Engineer: The target is a cyclic nucleotide-binding domain-containing protein from Chloroflexota: MLITVELVMLLKTVSIFAETPEDLLAEVAGLLEEEDVAAGTPIIRKGEHGDCMYIIASGEVRVHDGEHTITYLGERDVVGEMALLDAEPRNADVTASQDSVLLKLNQEAFYELLSRHPEVTRGILKVLARRLRAMTQHAD

The starting nanobody is: QVQLQESGGGLVQAGGSLRLSCAASGNSYFIPHIGWYRQAPGKEREFVAAINPGGYTFYADSVKGRFTISRDNAKNTVYLQMNSLKPEDTAVYYCASGAWDYWGQGTQVTVSS

How does it sit?

Analyst: All structures and binding outcomes here are computed, not measured. Numbering is sequential along each chain, not by an antibody scheme. The binder lies along the target's I70 to L73 strand and the turn beyond. CDR1 residue H33 hydrogen-bonds to target Y72's backbone, framework Y37 does likewise with I70, and framework F47 rests against the strand. In CDR2, N52 hydrogen-bonds to target D77 and the E75 backbone, Y56 bonds to E75, and F58 covers E60 and Y72 to G74.

Engineer: Does G26N+A50F+Y102T make it a weaker binder?

Analyst: Yes, far weaker in the prediction, with no reliable pose. Binder G26 and Y102 have no lasting contacts to lose, while A50 in CDR2 grazes target T71. A phenyl ring may not fit there, though the swaps can't be judged separately.

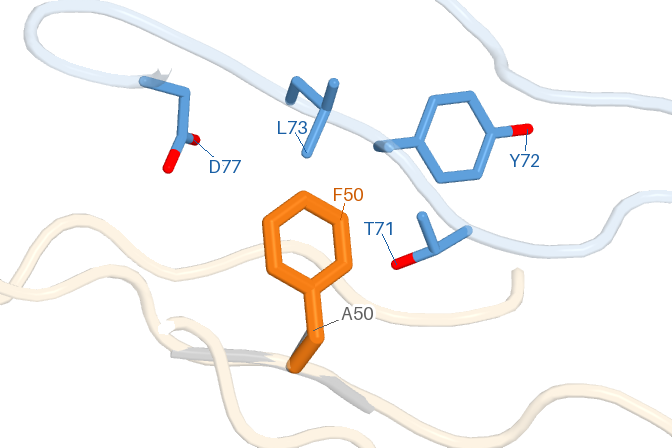
A50F near target T71 and Y72, overlaid on the earlier pose, with the old side chain gray, the new orange and target residues blue. Throughout, dashed lines are the polar contacts of just the one model drawn; only those that persist from model to model count as bonds in the text.

Engineer: Does H33Y+N52K+Y56N improve binding, or is it a liability?

Analyst: It's a major predicted liability, leaving the placement uncertain. All three original side chains hydrogen-bond to the target. Lysine might seem suited to acidic target D77, but it probably overshoots the spot where a short asparagine fits.

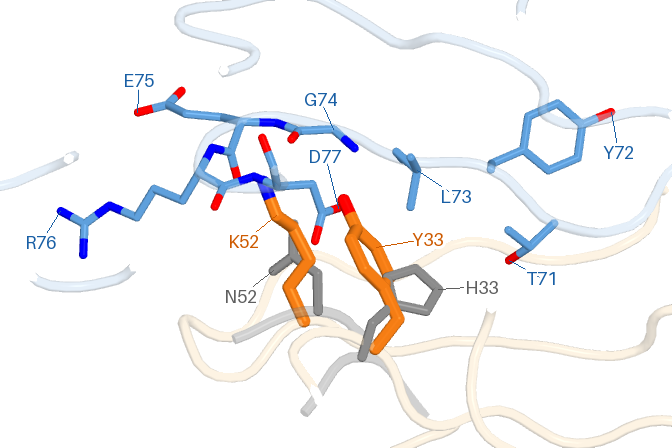
H33Y and N52K near target Y72, E75 and D77, overlaid on the earlier pose.

Engineer: Assess whether P32E+Y56N damages binding.

Analyst: It doesn't; predicted binding improves, and this variant becomes the current lead. Binder position 32 makes no regular contact either way, and N56 only brushes target G74 and E75, giving up the tyrosine's hold on E75. The contacts don't explain the gain.

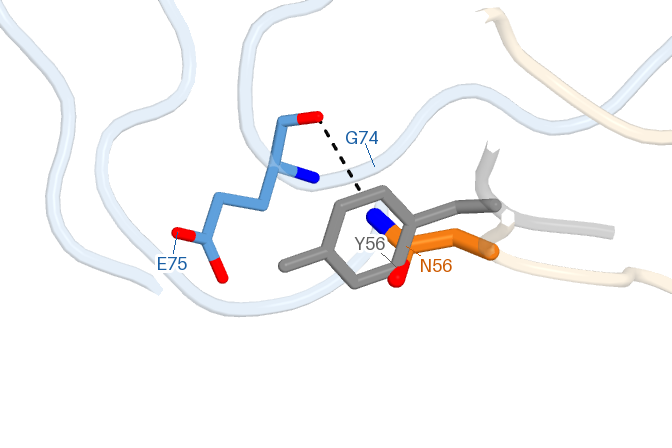
Y56N beside target G74 and E75.

Engineer: Does F30N+H33Y+W100F weaken the current lead?

Analyst: Yes, it's predicted to be weaker. Binder Y33 still meets target L73 but lacks histidine's bond to the Y72 backbone, and N52 loses its bond to the E75 backbone. In CDR3, the lead's W100 lies against helical target residues R131 and M135, whereas F100 meets I70. Position 30 stays unengaged. Either the lost bonds or the lost helix contact could matter.

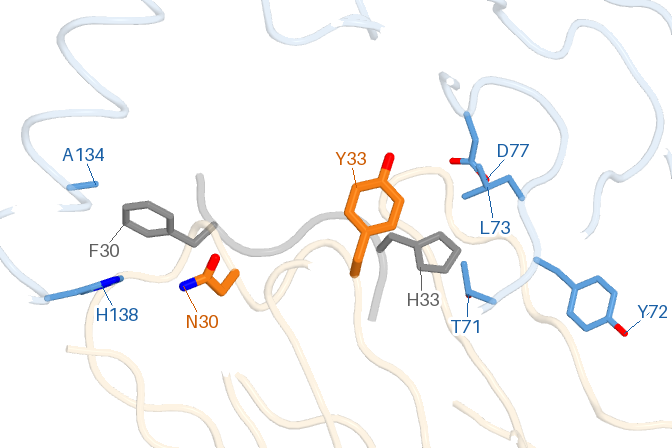
H33Y and F30N with target Y72, L73 and A134.

Engineer: Is A50L+Y102W an improvement or a liability?

Analyst: A large liability in the model, which finds no dependable pose. Binder Y102 has no stable contact to give up, and A50 again grows beside target T71. Crowding is plausible, although the tryptophan could contribute.

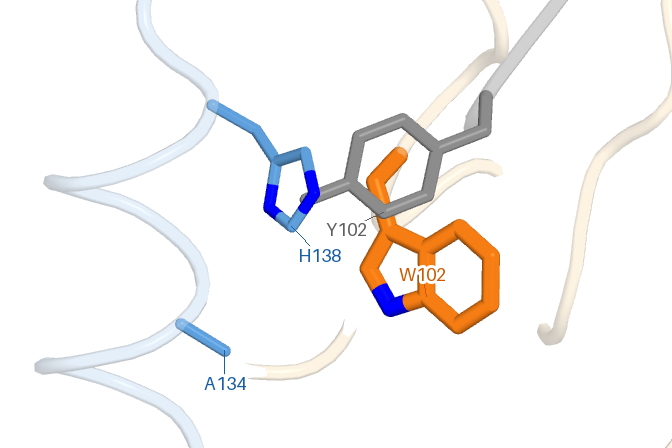
Y102W with target A134 and H138.

Engineer: Assess whether H33F+F58I+Y102F harms binding.

Analyst: It does; predicted binding suffers badly, and no clear pose emerges. Phenylalanine can't supply binder H33's hydrogen bond to target Y72, and isoleucine lacks the flat face that F58 lays over E60 and Y72 to G74. Both look likelier causes than removing a hydroxyl from unengaged Y102.

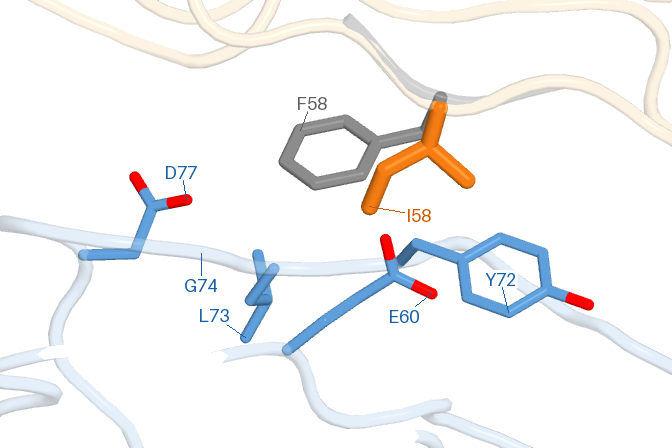
F58I near target E60 and Y72 to G74, overlaid on the earlier pose.

Engineer: Does P53A+G54I+A99I+W100L make it a weaker binder?

Analyst: No, a stronger one in the prediction, and it takes over as the current lead. Binder I54 now rests against target E75 and R76, where glycine offers no side chain. A53 drops proline's faint touch on D77, and position 99 stays clear of the target. L100 trades the tryptophan's helix contacts for a brush with I70. The added surface at 54 may outweigh that loss.

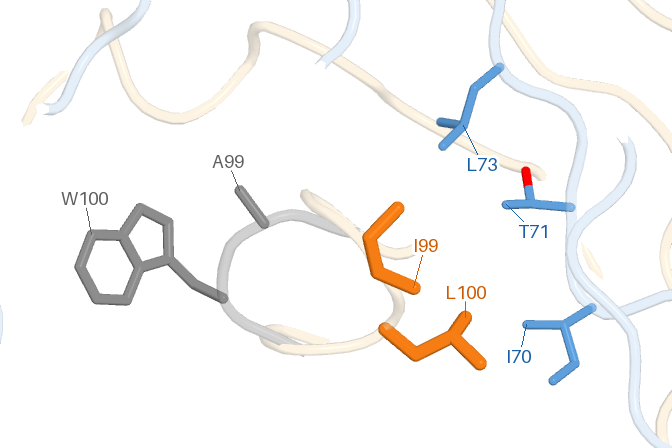
W100L and A99I near target I70, T71 and L73, with the old binder overlaid on the new pose.

Engineer: Does N52S+N56D+F58W help, or is it a liability?

Analyst: It's a severe predicted liability. Binder S52 only grazes target D77, losing asparagine's bonds to D77 and the E75 backbone. D56 loses the bond that N56 makes to that backbone in the current lead, and puts negative charge near an acidic patch. W58 keeps the ring contacts and adds a hydrogen bond to target E60, so suspicion falls on the other swaps.

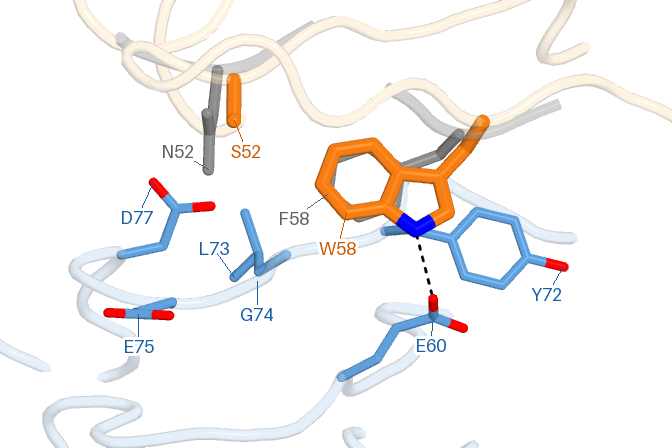
F58W and N52S with target E60, E75 and D77.

Engineer: Assess whether A50D+N52I+F58M damages binding.

Analyst: It does; computed binding falls sharply, with no trustworthy pose. Isoleucine can't reproduce binder N52's hydrogen bonds, methionine replaces a rigid ring with a flexible chain, and aspartate may bury a charge beside target T71. Any could be responsible.

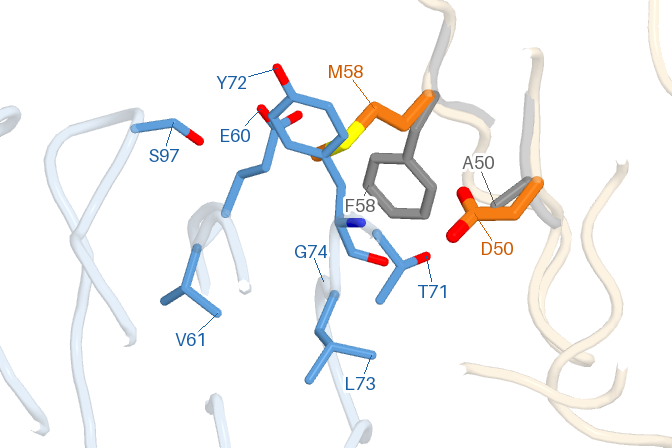
F58M and A50D near target E60, T71 and Y72, overlaid on the earlier pose.

Engineer: Does E32S+A50T+F58L weaken it?

Analyst: Yes, it's predicted to be much weaker, and its placement is unsettled. Binder E32 only skims target S15. More plausibly, branched threonine crowds target T71, or leucine covers the patch around Y72 less well than a ring.

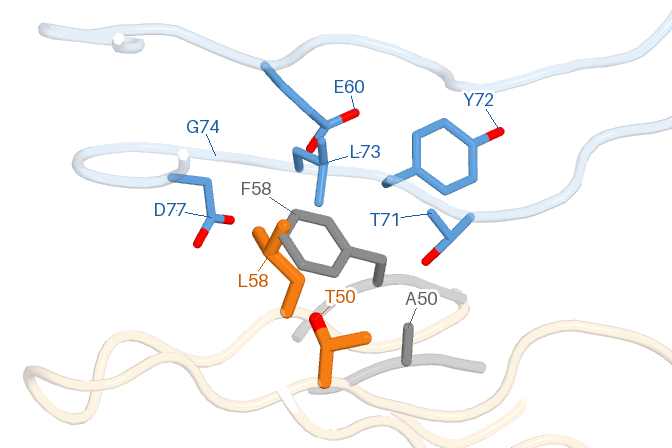
F58L and A50T with target E60, T71 and Y72.

Engineer: Is N27W+Y29E+N56H a gain or a liability?

Analyst: Neither; it's about neutral in the prediction, so the current lead stays. In CDR1, W27 loses light contact with target R130 and A134, and E29 loses tyrosine's contact with R130 despite the opposite charges. Binder H56 leans on target E75 instead of bonding to its backbone. These contacts may be dispensable, or the changes may cancel.

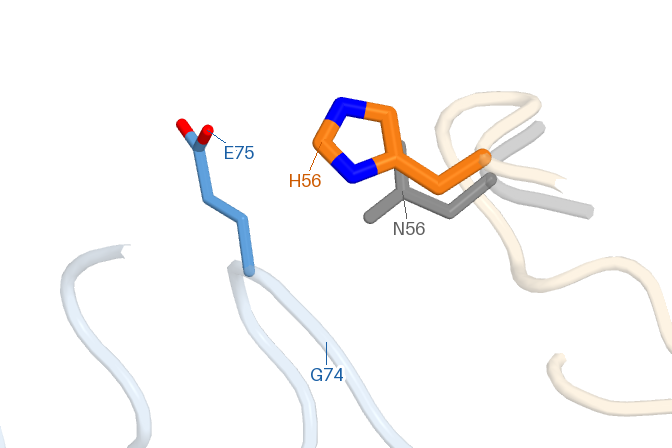
N56H beside target G74 and E75.

Engineer: Assess whether Y29F+I34M harms binding.

Analyst: It doesn't; predicted binding is stable, and the current lead is kept. Binder F29 no longer rests on target R130, and position 34 makes no sustained contact before or after. That again suggests the R130 contact adds little.

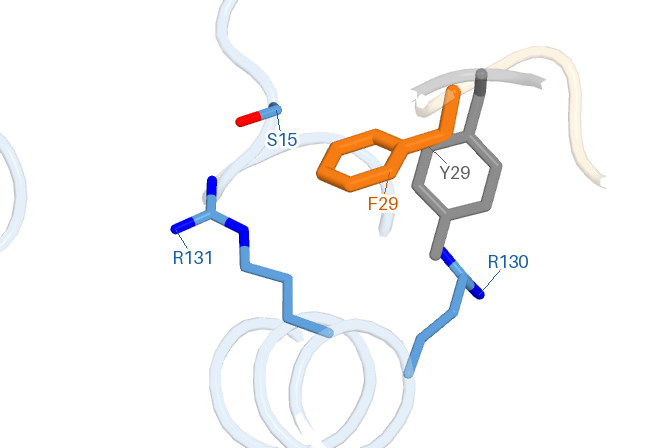
Y29F with target S15, R130 and R131.

Engineer: Does S28T+F58W+G98T make it a weaker binder?

Analyst: No, predicted binding is stronger, and this becomes the current lead. Binder W58 covers the same patch as phenylalanine while its indole NH bonds to target E60. T98 brushes target T71, and T28 stays unengaged. Binder Y29 and F30 gain contact with target R131 and A134 respectively, while N56 loses its backbone bond. Tryptophan plausibly helps, though it isn't isolated, and its earlier setback probably reflects the accompanying swaps.

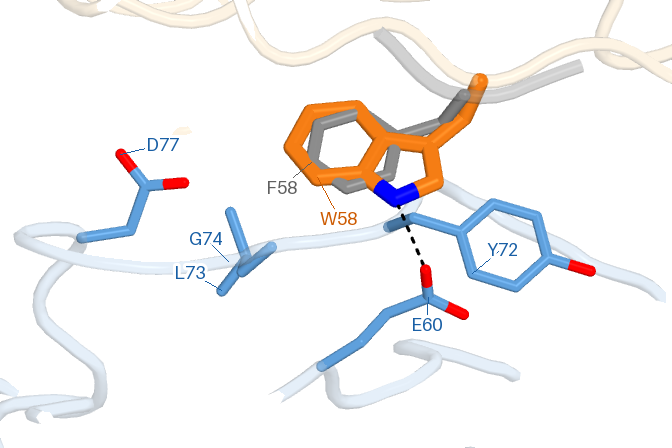
F58W with target E60 and Y72 to G74.

Engineer: Does Y29I+I54F+N56G improve binding, or is it a liability?

Analyst: It improves predicted binding and becomes the current lead. Binder F54 shifts from isoleucine's contact with target E75 to T13 and R76, where a ring can lie along the arginine. I29 keeps the contact with target R131, which L100 now also reaches. G56 gives up only a light touch on target G74 and E75. The larger hydrophobic face at 54 is a reasonable, unproven explanation.

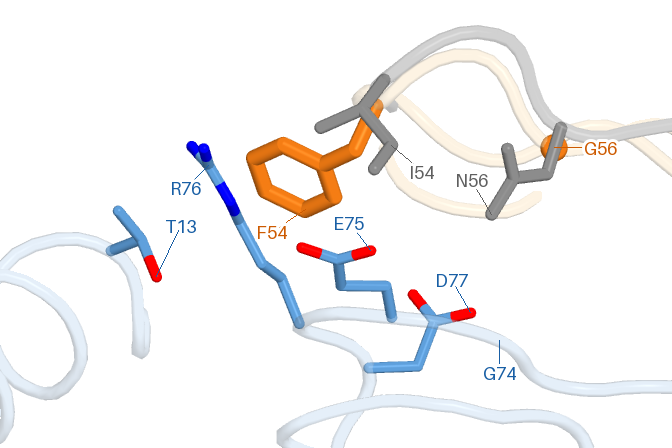
I54F and N56G with target T13, E75 and R76.

Engineer: Assess whether N27R+A50Y+N52Q+L100F damages binding.

Analyst: It does; predicted binding suffers greatly, without a credible pose. Glutamine keeps binder N52's amide but may carry it too far to bridge target E75 and D77, and tyrosine adds bulk beside T71. R27 brings positive charge near target R130, while F100 replaces a leucine seated against R131 and M135. The blame can't be divided.

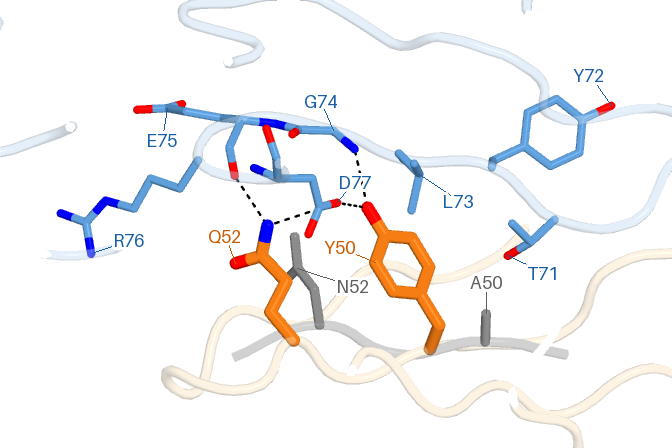
N52Q and A50Y near target T71, E75 and D77, overlaid on the earlier pose.

Engineer: Which design is best overall?

Analyst: The one carrying P32E, then P53A+G54I+A99I+W100L, S28T+F58W+G98T and Y29I+I54F+N56G, with position 56 passing through asparagine. It has a confidently modelled interface and far better predicted binding than the start: QVQLQESGGGLVQAGGSLRLSCAASGNTIFIEHIGWYRQAPGKEREFVAAINAFGGTWYADSVKGRFTISRDNAKNTVYLQMNSLKPEDTAVYYCASTILDYWGQGTQVTVSS

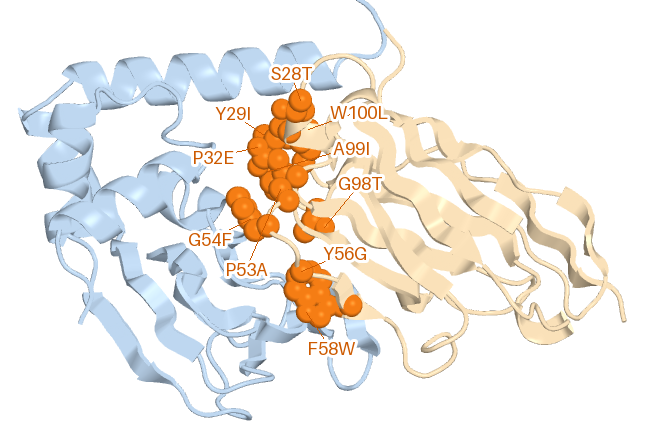
The final complex, with the target pale blue, the binder pale orange and side chains differing from the start as orange spheres.

Engineer: What does this target want from a binder?

Analyst: The predictions favor hydrogen bonds to its exposed backbone, surrounded by hydrophobic cover. Binder H33 bonds to target Y72, Y37 to I70, and N52 to E75 and the D77 side chain, with F47 lying along the strand. Position 58 suits an aromatic ring, with tryptophan also bonding to target E60. Position 54 suits a large hydrophobe against target T13 and R76. Nonpolar surfaces from binder I29, F30, L100 and Y102 cover the target helix at R131, A134 and M135. Positions 29 and 56 tolerate variety.

The predictions argue against enlarging binder A50, replacing H33 or N52, or removing the ring at 58. Every variant doing so fares worse, although each also carries other swaps.